The target is a DNA-binding protein from Bacillales, or possibly one domain of it: MKEIDKYMTPSEAAFYWGIPRETIKNKYSPSLMNEKQINDLKRMLQEGLVKYFLHPEGKRKEWIISRQAMYEWFGEPKGK

The starting binder is an antibody Fv: VH: QITLKESGPTLVKPTQTLTLTCTFSGFSLDSVKSVTSWIRQPPGKALEWLASISNDDDKAYNPSLKSRLTVTKDTSKNQVVLTMTNMDPVDTATYYCARTDVHDNFYWGQGTLVTVSS VL: DIQMTQSPSSLSTSVGDRVTITCRASQDILAELAWYQQKPGKAPKLLIYDAAGLQSGVASRFSGSGSGTDFTFTISSLQPEDVATYFCQQLWTMKTTFGQGTKLEIK

Folding the sequences together gives this model.
């Protein structure tokens, strides 16, 4: 597996796991989180399991999600 | 189109319990992850967060007011309810409900002024 | 809980001037900060989301920057209709909190 193939856009993650994109977004939407959930997100950001880019021109965050993050959140991909 | 509307009494006497209801249109409280917050603003003063509740029934309260606050939801009526006990004239404020969705959109109700006086 | 410290509390300046308002969070909130405009008798109006994102329909003279704990809101050229109170809001957890506000006036 190529190194770059370990990472996905949210749309790719939704497609491969067969999970609605909004359900995945719940895992990285801080404003919806209790303290336990926010600490888990902090850990994943610090460990490089997820990242985001915020463009200087004021666009919405663009997220990249590792396959490892998806396994931790949801387990095996659908149809694996 | 998602809308929020606060309802409840506009005049409350000191020591009484305030009950405010936030009614949602355009989505179901059970269908997606969201958080509803209650926020107040005394005349001419800053906004103060009171309480929040998620569709999964996670709750959080402003620590300085926690003993007086209860937030609940009624999914059959698509409503979130705030109860605040032992009202005092210093609690006179405009009370807002607001919703945060998974896309970080924050929707405000129109607000309702609650006056606490004899 | 996360405290938001906003400065200044009030500001009086001239039409055309650059306005700068700051918020400091008591802990790292990444970019989970919004800026609002509020006029008397009205609910807050969202101007800036995610620290720097310009809300649809908001004039380009408004901008935001920062991440972590230190955030800045700027009006590049003050207009008469910009007289209002401005607030920051942190959205790091479901326990959202607000800056105390900055009352902006034209002298």
């Amino acid at each position: 597996m190529k190194e770059i193939d370990k990472y996905m856009t949210p749309s790719e993650a939704a497609f491969y796991w067969g999970i609605p994109r909004e359900t995945i977004k719940n895992k990285y939407s801080p404003s919806l989180m209790n303290e336990k959930q926010i600490n888990d997100l902090k850990r994943m950001l610090q460990e490089g399991l997820v990242k985001y880019f915020l463009h200087p021109e004021g666009k919405r965050k663009e997220w990249i999600i590792s396959r490892q993050a998806m396994y931790e959140w949801f387990g095996e991909p659908k149809g694996k | 189109q998602i809308t929020l509307k606060e309802s409840g009494p506009t005049l409350v006497k000191p020591t009484q319990t305030l009950t405010l209801t936030c009614t949602f249109s355009g989505f179901s409280l059970d269908s997606v992850k969201s958080v509803t917050s209650w926020i107040r603003q005394p005349p001419g003063k800053a906004l103060e967060w009171l309480a929040s509740i998620s569709n999964d029934d996670d709750k959080a309260y402003n620590p300085s007011l926690k003993s007086r606050l209860t937030v609940t939801k009624d999914t059959s009526k698509n409503q979130v309810v705030l109860t605040m006990t032992n009202m005092d004239p210093v609690d006179t404020a405009t009370y807002y409900c607001a919703r945060t969705d998974v896309h970080d959109n924050f929707y405000w109700g129109q607000g309702t002024l609650v006056t606490v006086s004899s | 809980d996360i405290q938001m410290t906003q400065s200044p509390s009030s500001l009086s300046t001239s039409v055309g001037d650059r306005v700068t308002i700051t918020c400091r969070a008591s802990q790292d909130i990444l970019a989970e900060l919004a800026w609002y405009q509020q006029k008397p008798g009205k609910a807050p109006k969202l101007l800036i989301y995610d620290a720097a994102g310009l809300q649809s329909g908001v004039a380009s003279r408004f901008s935001g920057s920062g991440s972590g704990t230190d955030f800045t809101f700027t009006i590049s050229s003050l207009q008469p209709e910009d007289v209002a109170t401005y607030f920051c809001q942190q959205l790091w957890t479901m326990k959202t909190t607000f800056g105390q506000g900055t009352k902006l006036e034209i002298k």

H: and L: mark the binder's heavy and light chains, each numbered sequentially; target residues have no prefix. All structures and binding effects here are computed, not measured in a laboratory.

The site centers on the target loop from P30 to N34. The heavy chain covers L32 and reaches E22, K25 and N26 on a helix. CDR-L3 lies against P30, I38 and K42, while L:E32 and L:D50 form salt bridges with K61. Each step is compared with the incumbent, the best design so far, and only improvements carry forward.

Step 1 is L:W92I in CDR-L3, where the tryptophan rests on P30, I38 and K42. The prediction is an improvement, and this variant becomes the incumbent. Isoleucine keeps only I38, but L:L30 gains L45 and H:D104 pairs with K25. The benefit may come from the Fv settling differently on the target.

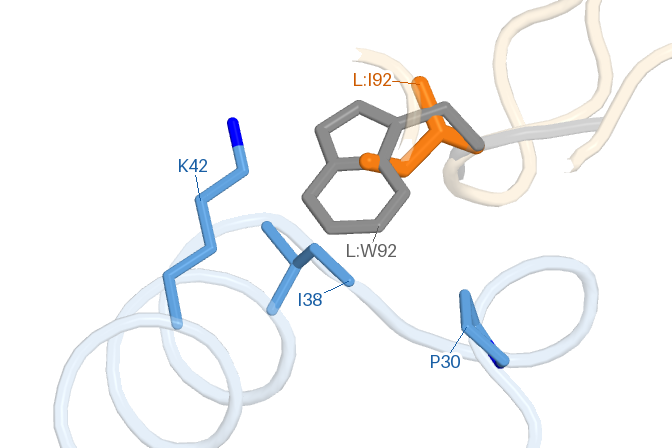
L:W92I beside P30, I38 and K42, with the old side chain gray, the new one orange and target residues blue. Only one of the repeated predictions is pictured each time, with dashes for its possible hydrogen bonds; the text follows the consensus of the predictions, so the two can differ.

Step 2, H:V102G, removes a CDR-H3 side chain lying against E22, K25 and L32. The replacement is predicted to be neutral for binding. Glycine only grazes the target and loses the backbone hydrogen bond to K25. A new bond from H:H103 to R60 may compensate.

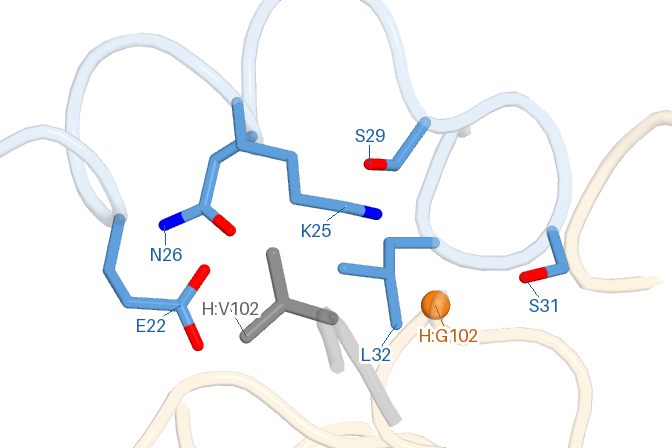
H:V102G with E22, K25 and L32.

Step 3 is L:D50S in CDR-L2, where the aspartate pairs with K61. Modelled affinity roughly matches the incumbent's. Serine gives up the salt bridge and merely brushes L54, suggesting that this charge pair adds little.

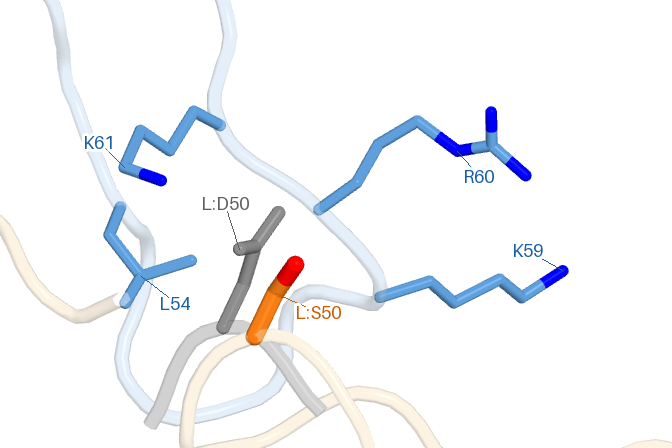
L:D50S with L54 and K61.

Step 4, L:K95D, reverses a CDR-L3 charge in marginal contact with E35. Of the two designs, the incumbent is the better predicted binder. Aspartate finds no lasting partner, and the backbone bond between L:T93 and P30 disappears. Repulsion from E35 may displace the loop.

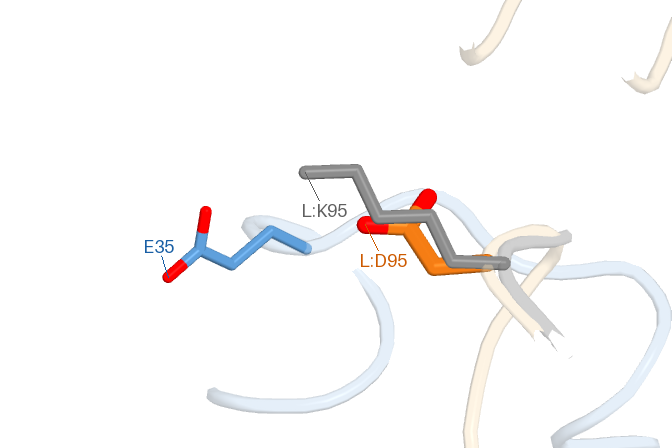
L:K95D near E35.

Step 5 is L:L30G in CDR-L1. The leucine sits against K42 and L45, and its backbone bonds to K61. With this replacement, the binder is expected to grip the target far worse. Glycine loses these contacts and scarcely reaches Y52, while L:I92 leaves I38. Lost nonpolar packing and a more flexible loop are likely causes.

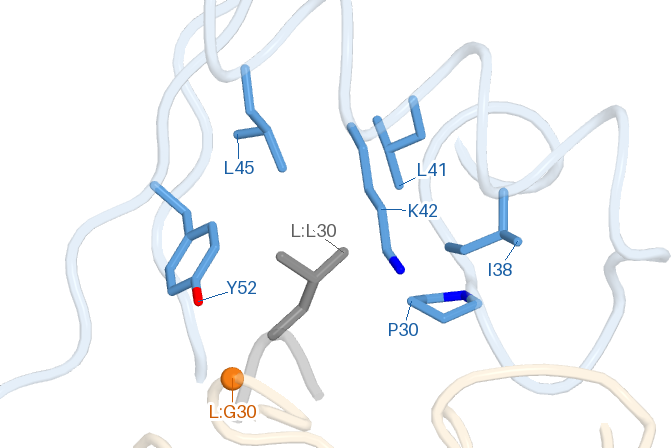
L:L30G with K42, L45 and Y52.

Step 6 is L:T93R in CDR-L3, where threonine touches I38 and shares a backbone hydrogen bond with P30. It yields a binder predicted to hold less firmly than the incumbent. Arginine keeps both contacts and adds a salt bridge with E35, but L:L91 loses its backbone bond to S31. Accommodating the long side chain may cost more than the charge pair returns.

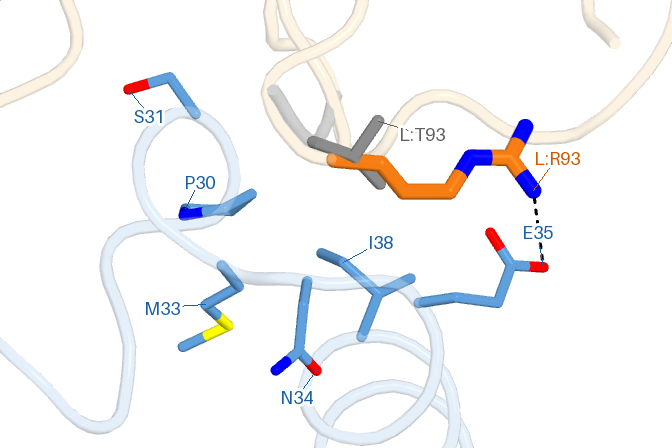
L:T93R with P30, E35 and I38.

Step 7, L:D50N, replaces the aspartate paired with K61 by its uncharged counterpart. The computed result is a neutral change. Asparagine meets L54 and hydrogen-bonds to the K59 backbone, perhaps offsetting the lost salt bridge.

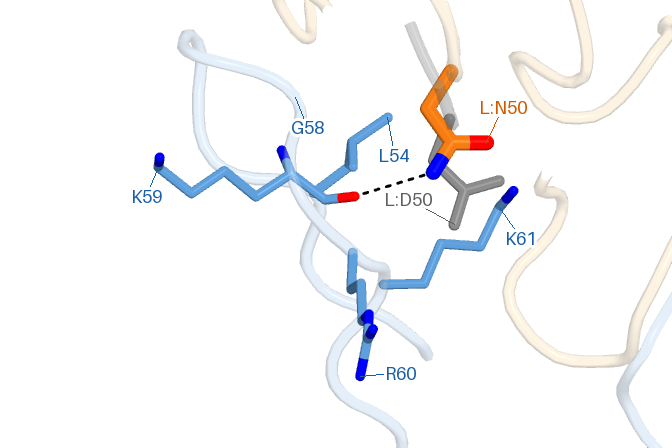
L:D50N with L54, K59 and K61.

Step 8 combines H:D104W, L:L30I and L:G53W. The CDR-H3 aspartate pairs with K25, the leucine contacts K42 and L45, and the CDR-L2 glycine skims G58 and K59. Together, the replacements are predicted to be highly detrimental. H:W104 lies on S31, L:I30 shifts to P30 and Y52, and L:W53 covers K59 and R60. H:V102 also loses K25 and L32. Disruption of CDR-H3 or CDR-L1 could be responsible, but the effects cannot be separated.

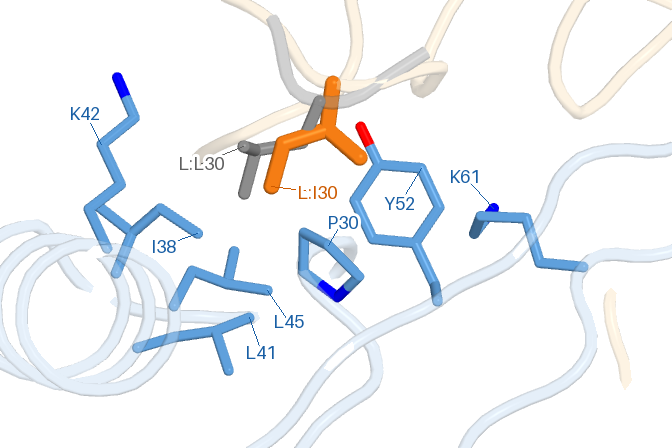
L:L30I with P30, K42, L45 and Y52.

Step 9 combines H:D58N, L:Y49F and L:L91I. The CDR-H2 aspartate lightly touches N34, the framework tyrosine rests on K59 and R60 and bonds to the K59 backbone, and the CDR-L3 leucine shares a backbone bond with S31. Predicted affinity falls relative to the incumbent. H:N58 has no stable contact, L:F49 keeps only R60, and L:I91 grazes S31 and L32. The lost hydrogen bonds may matter, though no single replacement can be blamed.

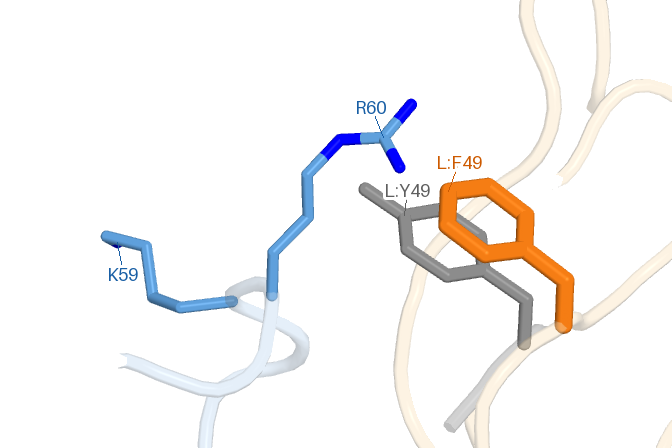
L:Y49F with K59 and R60.

Step 10 is H:H103S in CDR-H3, where histidine leans on E22 and hydrogen-bonds to it. Neither variant nor incumbent is the clearly better predicted binder. Serine makes only faint contact with E22, K25 and R60, so the histidine's interactions appear dispensable.

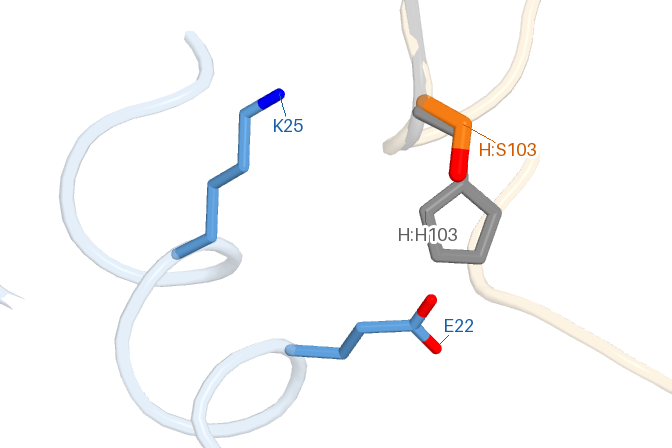
H:H103S with E22 and K25.

Step 11 combines H:S34Q, H:V102Y and L:Y49K. The CDR-H1 serine brushes L32, the valine contacts E22, K25 and L32, and the tyrosine holds K59 and R60. With these replacements, the modelled grip is worse. H:Q34 stays peripheral, H:Y102 keeps only E22, and L:K49 disengages. Lysine plausibly suits the basic K59 and R60 poorly, although the CDR-H3 losses could matter as much.

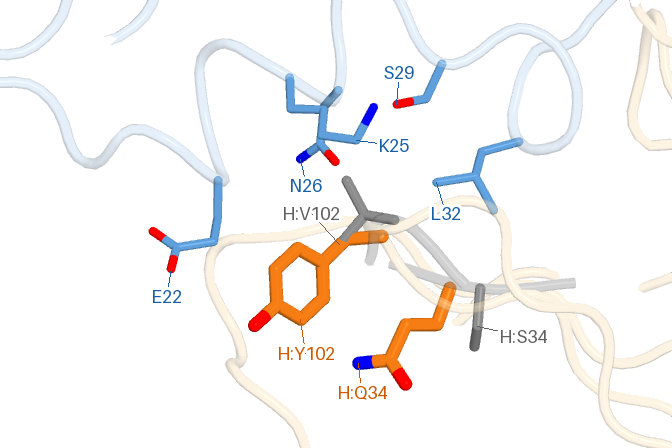
H:V102Y and H:S34Q with E22, K25 and L32.

Step 12 combines H:S34D, L:Y49R and L:D50F, replacing the serine near L32, the tyrosine on K59 and R60, and the aspartate paired with K61. It yields a binder expected to hold less firmly. H:D34 remains marginal, L:R49 hardly reaches K59, and L:F50 lies against L54, K59 and K61. Making the light chain more positive beside this basic loop may be unfavorable, though that effect is not isolated.

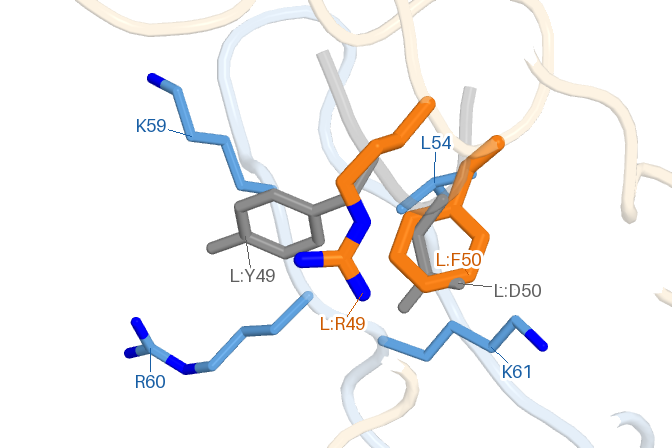
L:D50F and L:Y49R with L54, K59, R60 and K61.

Step 13 is L:I92Y, at the isoleucine touching I38. The prediction is a setback. Tyrosine also touches I38, while L:L30 loses its backbone bond to K61. These small contact changes do not clearly explain the result.

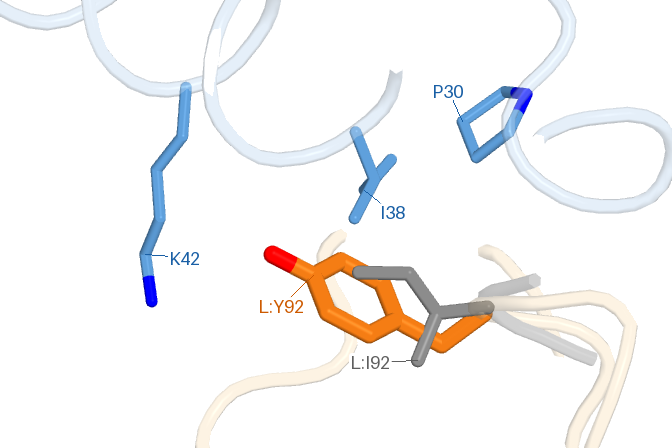
L:I92Y with P30, I38 and K42.

Step 14, L:T93W, replaces the threonine that meets P30 and I38. It is predicted to be detrimental to binding. Tryptophan retains both and adds E35, but the bond from L:L91 to S31 is lost, as with arginine. Large side chains here may strain CDR-L3 even as they add contacts.

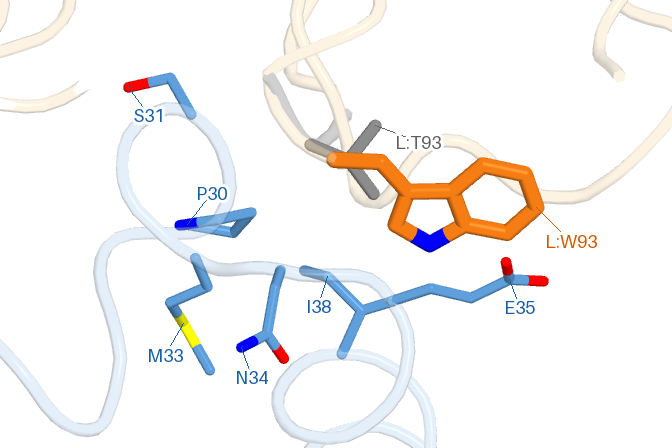
L:T93W with P30, E35 and I38.

Step 15 combines H:T100H, L:T93N and L:K95S. The CDR-H3 threonine skims S31 and L32, L:T93 meets P30 and I38, and the lysine lies near E35. Computed affinity stays about level with the incumbent's. H:H100 hydrogen-bonds to S31, L:N93 preserves threonine's contacts, and L:S95 has no steady partner. L:L91 again loses its bond to S31, so gains and losses may cancel.

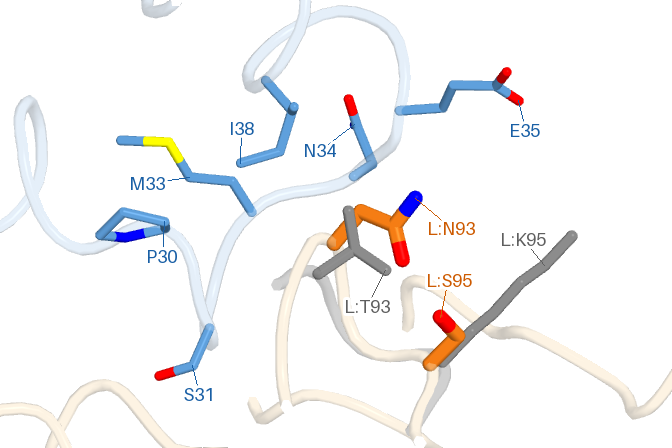
L:T93N and L:K95S with P30, E35 and I38.

Step 16 is L:G53T, at the CDR-L2 glycine that skims G58 and K59. Of the two designs, the variant is the better predicted binder and becomes the incumbent. Threonine hydrogen-bonds to the K59 backbone and takes over from L:Y49 in packing against K59 and R60. Its compact shape and hydroxyl probably suit the exposed backbone of this loop.

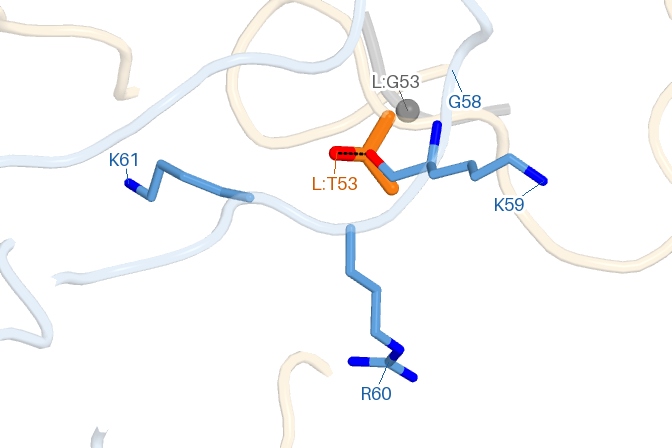
L:G53T with G58, K59 and R60.

Step 17 combines L:A52V, L:I92W and L:T93G. The CDR-L2 alanine grazes H55 and G58, both CDR-L3 residues touch I38, and the threonine's backbone bonds to P30. With these replacements, the binder is predicted to grip better, and all are kept. L:V52 reaches L54, L:W92 covers P30 and I38, and L:G93 retains the backbone bond. Glycine may give tryptophan room it lacks beside threonine, which would fit step 1, but the valine could also account for the gain.

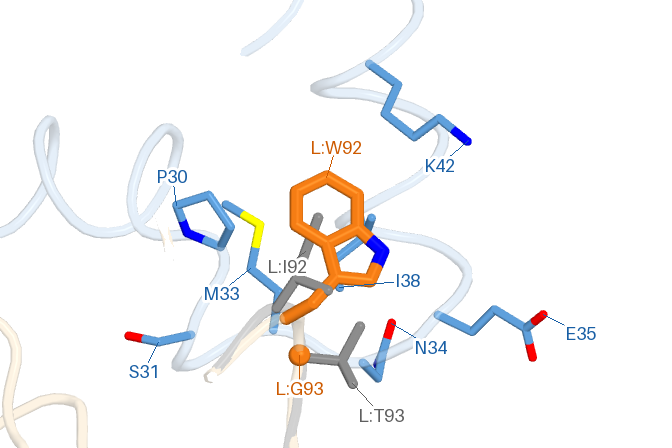
L:T93G and L:I92W with P30 and I38.

The best design overall is this incumbent: VH: QITLKESGPTLVKPTQTLTLTCTFSGFSLDSVKSVTSWIRQPPGKALEWLASISNDDDKAYNPSLKSRLTVTKDTSKNQVVLTMTNMDPVDTATYYCARTDVHDNFYWGQGTLVTVSS VL: DIQMTQSPSSLSTSVGDRVTITCRASQDILAELAWYQQKPGKAPKLLIYDAVTLQSGVASRFSGSGSGTDFTFTISSLQPEDVATYFCQQLWGMKTTFGQGTKLEIK

It differs from the start by L:A52V, L:G53T and L:T93G. It is predicted to bind far better than the start, with a confidently modelled interface.

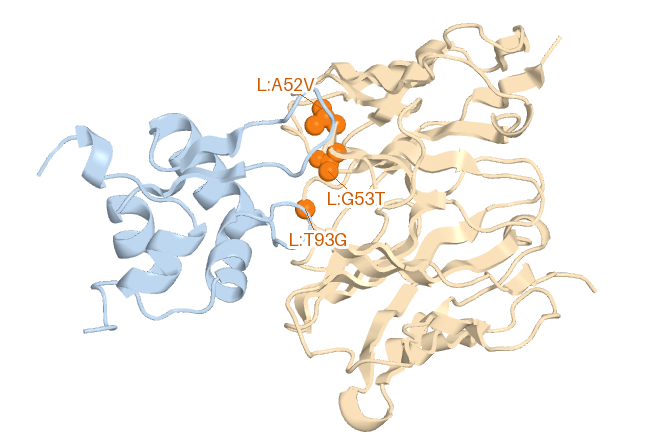
The final complex, with the target pale blue, the binder pale orange and side chains that differ from the start as orange spheres.

For this target, the predictions favor nonpolar packing on P30, I38 and L45, supplied by L:L30 and by L:W92 alongside L:G93. With threonine at L:93, isoleucine is preferred to tryptophan or tyrosine at L:92. Along the loop from L54 to K61, they favor a small hydrogen-bonding residue, L:T53, and support L:V52 and keeping L:Y49, though evidence for those two comes only from combined replacements. The heavy chain covers L32 with H:K33 and H:V35 and offers the acidic H:D104 to K25 and R60, while L:D50, H:V102 and H:H103 each tolerate a small or uncharged substitute. The predictions argue against glycine at L:30, bulky residues at L:93 and a negative charge at L:95 near E35.